Student: What is the target, and where is its binding site?

Tutor: It is Gp50, and the modelled site is a largely helical surface with some adjoining loop residues.

Student: Here is the target sequence: MNYQGNEKMRKDAADISNELYELWQKVKRFEREYSFNSKNLTDRLAGRLIGTMEPKLAELNKFMADVDYQFED

And the starting nanobody: QVQLVESGGGLVQAEGSLRLSCLVSGDTIEGKYIGWYRQAPGKQREFVARIKRDGGLEYADSVRGRFTISKDNSKKTLYLQMGSLQPEDTAVYYCRLVSEYVYWGQGTQVTVSS

Folding the sequences together gives this model.
Amino acid sequence: MNYQGNEKMRKDAADISNELYELWQKVKRFEREYSFNSKNLTDRLAGRLIGTMEPKLAELNKFMADVDYQFED
Amino acid sequence: QVQLVESGGGLVQAEGSLRLSCLVSGDTIEGKYIGWYRQAPGKQREFVARIKRDGGLEYADSVRGRFTISKDNSKKTLYLQMGSLQPEDTAVYYCRLVSEYVYWGQGTQVTVSS
């Protein structure tokens, strides 16, 4: 019973999962605003640079899904 | 792109009932972990109820017997029927889907007055 055995640890993990998801969405919004909608070269470079974080955050978010599976069994 | 949108929150008197919905677009919900979490002001986000991949139901001890989780796979909608509500149930309620990635909704406010 993954969520019934260690309430504090499970709450802390849920907080981490939420913060990671929100940061992932924030990076997506940054990339959209500056890489695709700006005609300013500096803005587009910033959008591209920060945007390289998106796949890394996606992989960390995928890892959080795997953590749930490991604790369910 | 996957999106989770919660609805059905509101203000309710103690001992009242509410039914929350979570509409999922951009993915299916059959055979996946999908559930409800909640967060009260100044507190950590906590598990409420979940439907496991095999269809099994899991509830936090604090809501067992008062809340019922269900879903409609064809409508891609997760539900939470909340009964015997108490002020301690006041929180923002979030839907969470575990697919290839973890997805969270924006949340819906539930406020239970005494």
């Amino acid at each position: 019973m993954n969520y019934q055995g260690n309430e504090k640890m499970r709450k802390d993990a849920a907080d981490i999962s939420n913060e990671l998801y929100e940061l992932w969405q924030k990076v997506k919004r940054f990339e959209r605003e500056y890489s695709f909608n700006s005609k300013n070269l500096t803005d587009r470079l910033a959008g591209r640079l920060i945007g390289t974080m998106e796949p890394k955050l996606a992989e960390l978010n995928k890892f959080m899904a795997d953590v749930d599976y490991q604790f369910e069994d | 792109q996957v999106q989770l949108v919660e609805s059905g929150g509101g203000l309710v008197q103690a001992e009242g009932s509410l039914r929350l919905s979570c509409l999922v677009s951009g993915d299916t919900i059959e055979g996946k972990y999908i559930g409800w979490y909640r967060q009260a002001p100044g507190k950590q986000r906590e598990f409420v109820a979940r439907i496991k991949r095999d269809g099994g139901l899991e509830y936090a001890d604090s809501v067992r017997g008062r809340f019922t989780i269900s879903k409609d796979n064809s409508k891609k909608t997760l539900y939470l029927q909340m009964g015997s509500l108490q002020p301690e149930d006041t929180a923002v309620y979030y839907c969470r889907l575990v697919s290839e990635y973890v997805y969270w909704g924006q949340g819906t406010q539930v406020t239970v007055s005494s």

How should I read the results?

Tutor: All structures and outcomes are computed, with no experiment behind them. Numbering runs sequentially along each chain, not by an antibody scheme. Mutations are in the nanobody, and each mutant is compared with its parent, the best design so far.

Student: What do R96L and V102N do in CDR3?

Tutor: Computed binding goes down. They remove a positive charge and make a hydrophobic position polar, but neither design docks convincingly, so contacts cannot explain the drop.

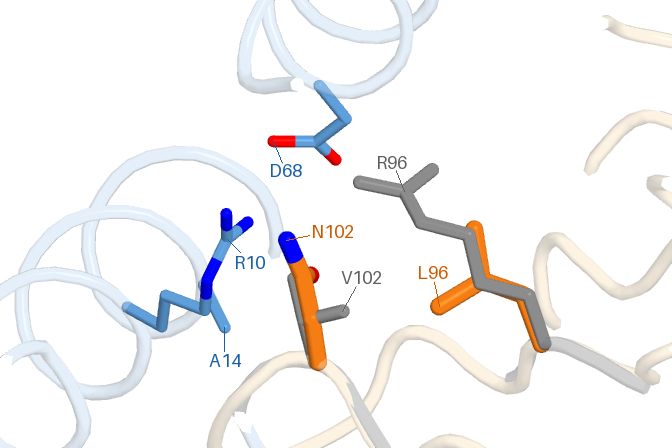
R96L and V102N near target R10, A14 and D68, with the parent overlaid on the mutant's pose (old side chains gray, new orange, target blue). Only one of the repeated predictions is pictured each time, with dashes for its possible hydrogen bonds; only those that persist from model to model count as bonds in the text.

Student: And E100R with Y101N, in the same loop?

Tutor: They are expected to reduce affinity. One reverses a charge and the other removes an aromatic ring, again with no reliable pose to interpret.

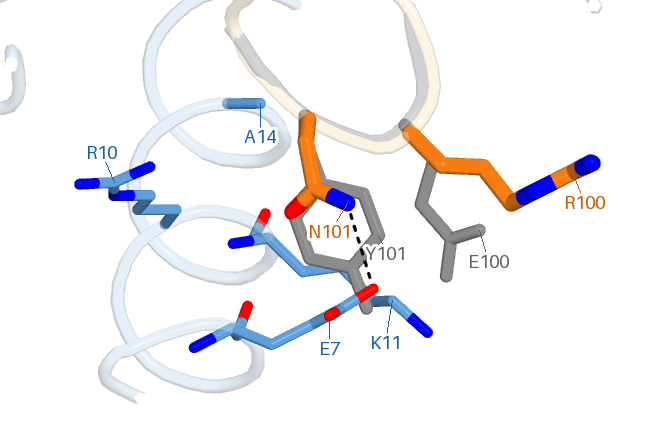
E100R and Y101N near target E7, R10 and K11, with the parent overlaid on the mutant's pose.

Student: What about R53K in CDR2 with V102A?

Tutor: Computed binding falls. Both are conservative, keeping a positive charge and trimming a hydrophobic side chain, but the placement remains too uncertain to say why.

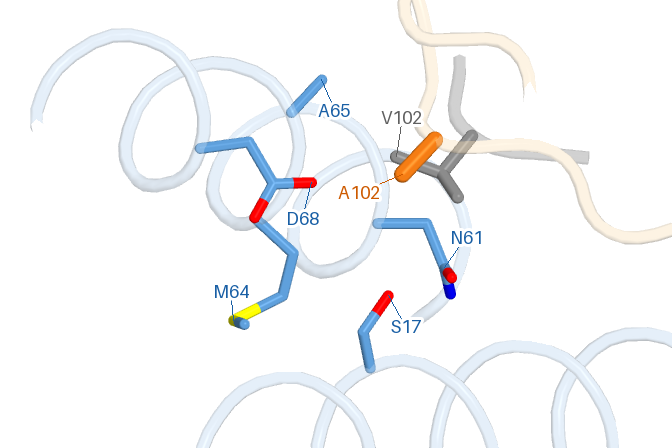
V102A near target N61, M64 and A65.

Student: R53D with Y103N in CDR3?

Tutor: Expected affinity drops. This pairs a charge reversal with the loss of a ring, and neither can be blamed individually.

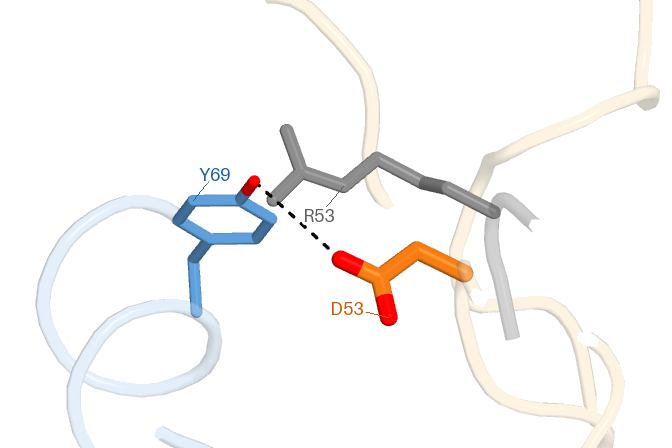
R53D beside target Y69.

Student: How about Y33H in CDR1 and E58N in CDR2?

Tutor: Computed binding is about level. A smaller ring and one less negative charge leave the docking unresolved, and the parent stays.

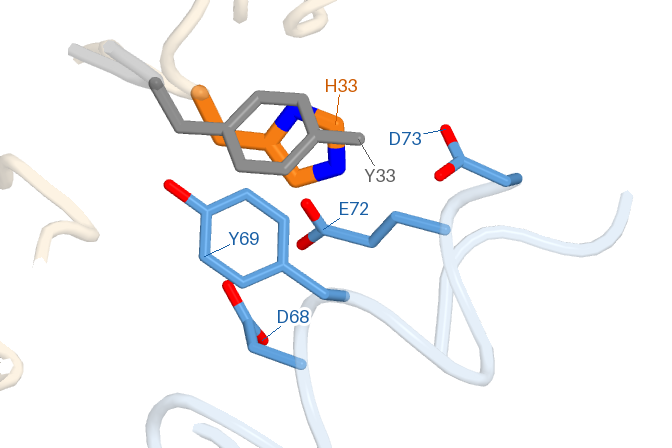
Y33H near target D68, Y69 and E72.

Student: Y33R and R53K, plus V98L in CDR3?

Tutor: This mutant is expected to reduce affinity. It adds positive charge to CDR1 and bulk to CDR3 without settling into a credible pose.

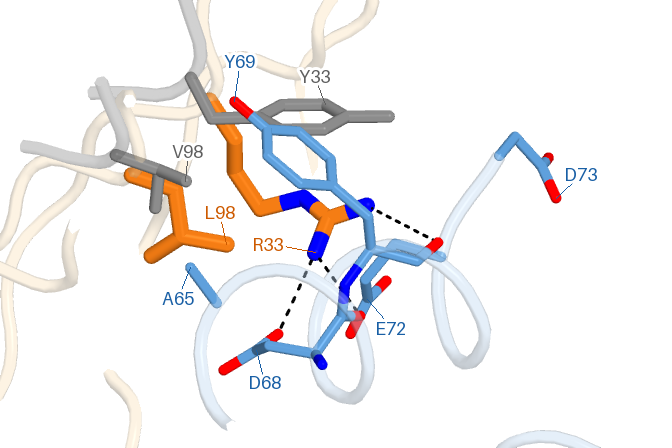
Y33R and V98L near target A65, D68, Y69 and E72.

Student: Y33N, E58L and Y101M?

Tutor: Computed binding hardly changes. Two rings and an acid are replaced, the placement is still uncertain, and the starting design remains the parent.

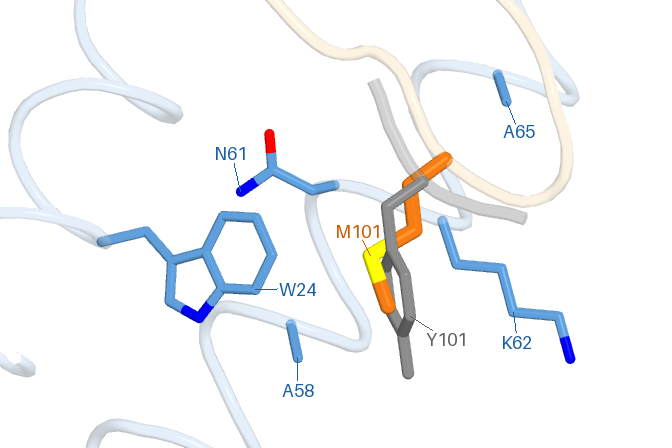
Y101M near target W24, A58 and K62.

Student: What happens with Y33L, E58D and E100L?

Tutor: Computed binding goes up, and this becomes the parent. A credible pose now appears: the binder's L33 lightly brushes target D68, Y69 and E72, and its L100 rests against target K62. Its D58 makes no lasting contact. A compact, nonpolar side chain may suit position 33, but the three mutations share the credit.

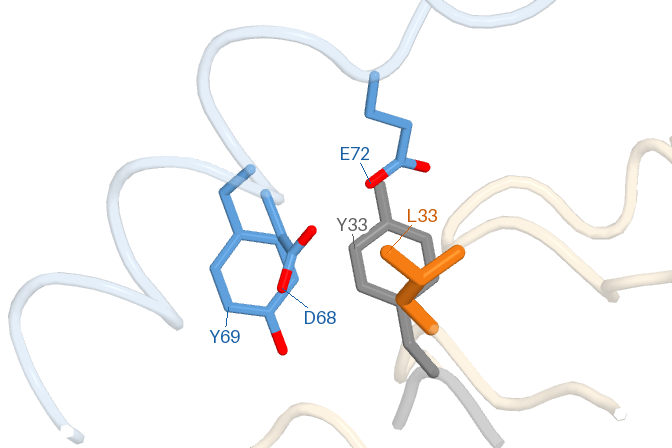
Y33L near target D68, Y69 and E72.

Student: R53Q with S99G in CDR3?

Tutor: Computed binding falls sharply, and the pose becomes unreliable. In the parent, R53 lies against target Y69 and E72, making a salt bridge and a backbone hydrogen bond with the latter, while S99 grazes target A65 and Y69. Glutamine cannot supply that charge pairing, and glycine may loosen the loop; either could matter.

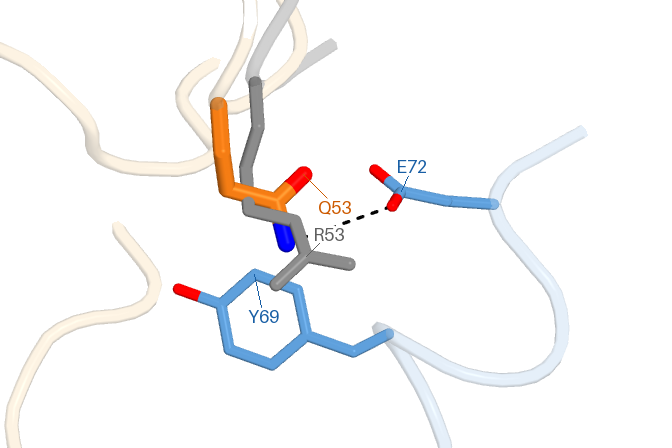
R53Q near target Y69 and E72.

Student: L100E and V102G?

Tutor: They are expected to enhance affinity, and both carry forward. Restoring the binder's E100 keeps the packing against target K62 and adds a salt bridge to it. Its V102 lay against target M64 and A65, with a backbone hydrogen bond to N61; glycine only skims target Y21, W24, N61 and A65.

Elsewhere, the binder's L33 settles more fully against target D68, Y69 and E72, while its Y101 loses packing with target N61. The charge pair may help, or the smaller residue may let the nanobody reseat.

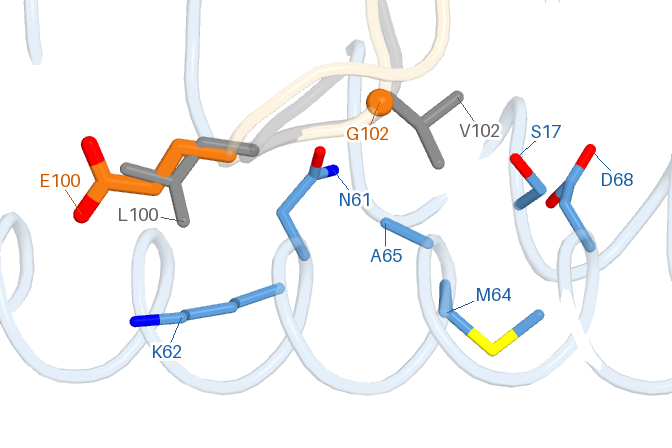
L100E and V102G near target N61, K62, M64 and A65.

Student: G31N in CDR1 with L57I in CDR2?

Tutor: Expected affinity is essentially unchanged, so neither is kept. Neither position holds a contact with the target, before or after.

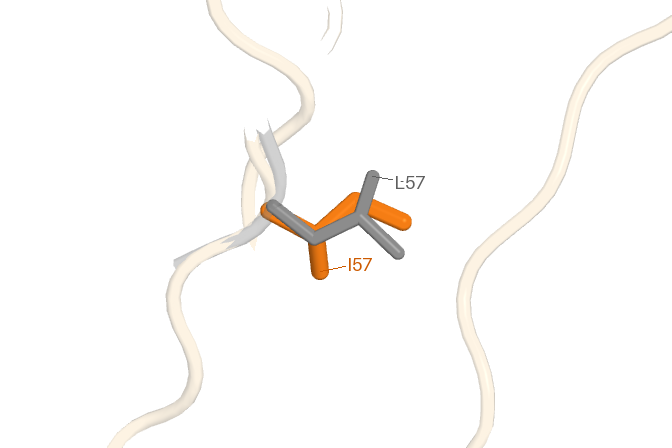
L57I, with no target residue near enough to draw.

Student: What of R50V in CDR2, with E100Q and Y101F?

Tutor: Computed binding goes down steeply. The binder's R50 leaned on target E72 and hydrogen-bonded to the backbone of target F71 and E72. Valine loses those contacts, though it also removes a positive charge near target R10. The binder's Q100 gives up the salt bridge and scarcely reaches target K62.

Its F101 keeps tyrosine's packing against target W24, A58 and K62, but its S99 loses a backbone hydrogen bond to target Y69. The lost polar contacts seem the likeliest cause.

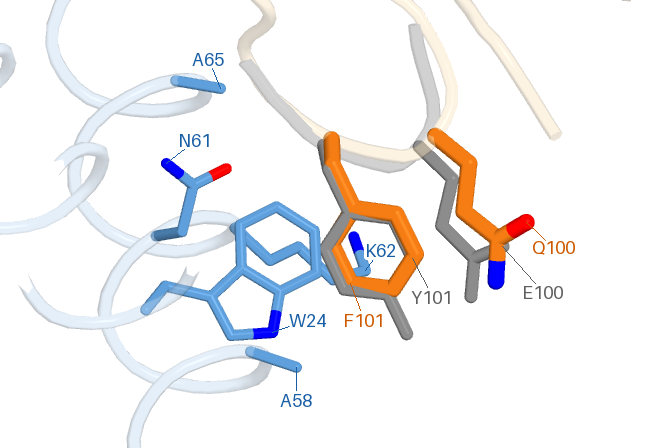
E100Q and Y101F near target W24, A58 and K62.

Student: K52Q in CDR2 with V98W?

Tutor: These are expected to reduce affinity greatly, and no dependable pose remains. The parent's K52 rests on target E72, and its V98 fits against target A65, D68 and Y69. Tryptophan may be too large there, while glutamine removes a positive charge beside an acid.

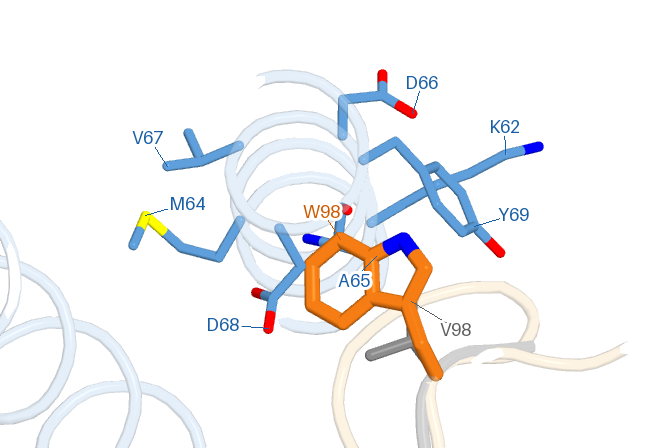
V98W near target A65, D68 and Y69, with the mutant overlaid on the parent's pose.

Student: L33H and Y103L?

Tutor: Computed binding drops a long way, and the docking turns uncertain. Histidine puts a polar ring where the binder's L33 met target D68, Y69 and E72. Leucine removes the ring that its Y103 laid against target Y21 and W24. Either patch may have lost its fit.

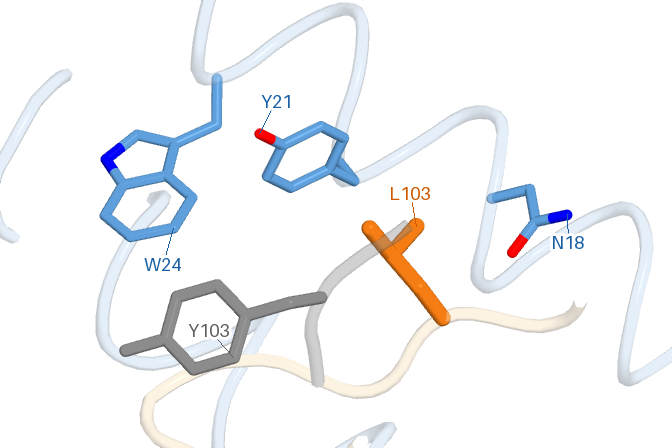
Y103L near target N18, Y21 and W24.

Student: E30D in CDR1 with L57I?

Tutor: Computed binding stays about the same, and the parent is retained. Both swaps are conservative, and neither old nor new side chains steadily engage the target.

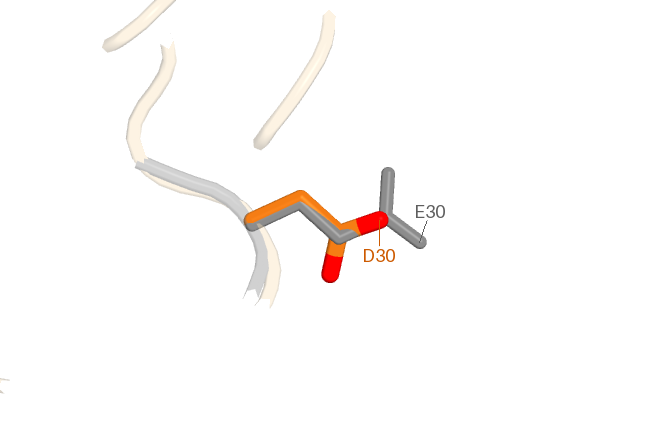
E30D, with no target residue within drawing range.

Student: L33F, K52Y and R53T?

Tutor: Expected affinity is much lower, with no trustworthy pose. The parent's L33, K52 and R53 all meet target E72, and L33 and R53 also contact target Y69. Removing two positive charges, including the salt-bridging arginine, plausibly hurts, and the new rings may crowd the patch.

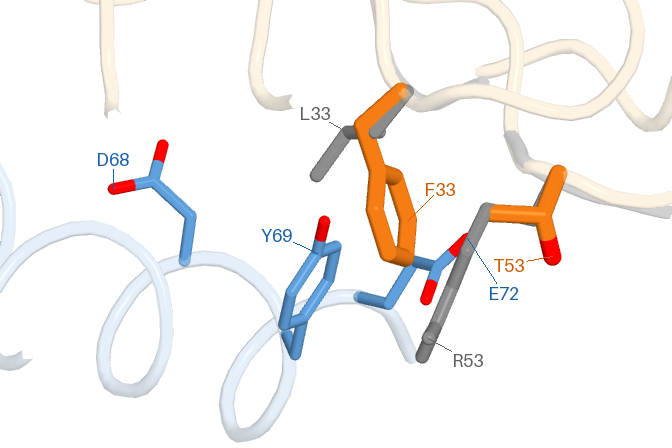
L33F and R53T near target D68, Y69 and E72, with the mutant overlaid on the parent's pose.

Student: And E30D together with G31N?

Tutor: Computed binding goes up, and both are kept. Neither position has a steady target contact before or after, and each mutation made little difference alongside L57I. Elsewhere, the binder's F47 gains packing against target R10, and its E46 no longer sits near the like-charged target E7. A shift in seating is possible, but direct contacts do not explain the gain.

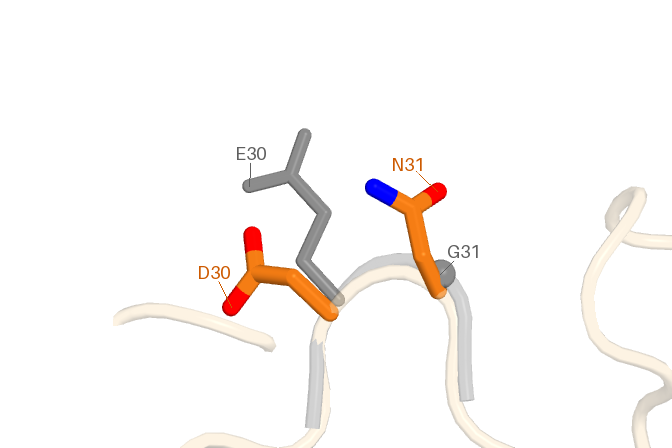
E30D and G31N, with no target residue close enough to show.

Student: Which design is best overall?

Tutor: That one, carrying E30D, G31N, Y33L, E58D and V102G. Its computed binding is far above the starting design's, with moderate confidence in the interface.

Its sequence is: QVQLVESGGGLVQAEGSLRLSCLVSGDTIDNKLIGWYRQAPGKQREFVARIKRDGGLDYADSVRGRFTISKDNSKKTLYLQMGSLQPEDTAVYYCRLVSEYGYWGQGTQVTVSS

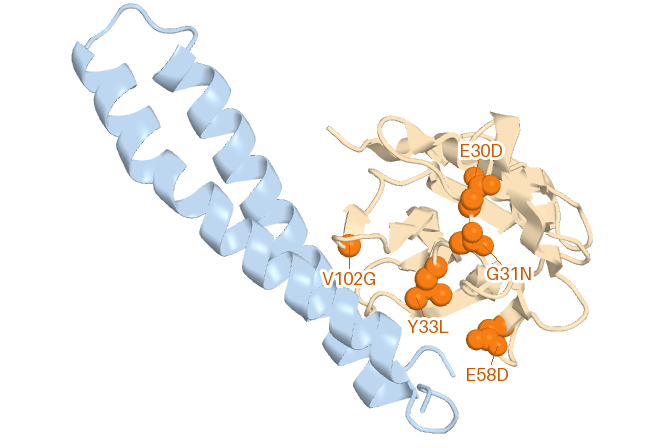
The final complex, with the target pale blue, the binder pale orange and side chains that differ from the start as orange spheres.

Student: So what does this target want from a binder?

Tutor: The predictions favor positive side chains at binder positions 50, 52 and 53 around target E72, and compact hydrophobic ones at 33 and 98 against target D68 and Y69. In CDR3, they favor an acid at 100 for target K62, aromatics at 101 and 103 around target W24, and glycine at 102 alongside that acid.

The model also pairs the binder's R96 with target D68. Its framework residues Y37, Q44 to F47 and W104 line the target stretch from R10 to Y21, though no mutation probes them.

The predictions argue against stripping the CDR2 positive charges, placing rings at 33 or 98, or removing the ring at 103. Because the mutations come in groups, each single-position preference remains an inference.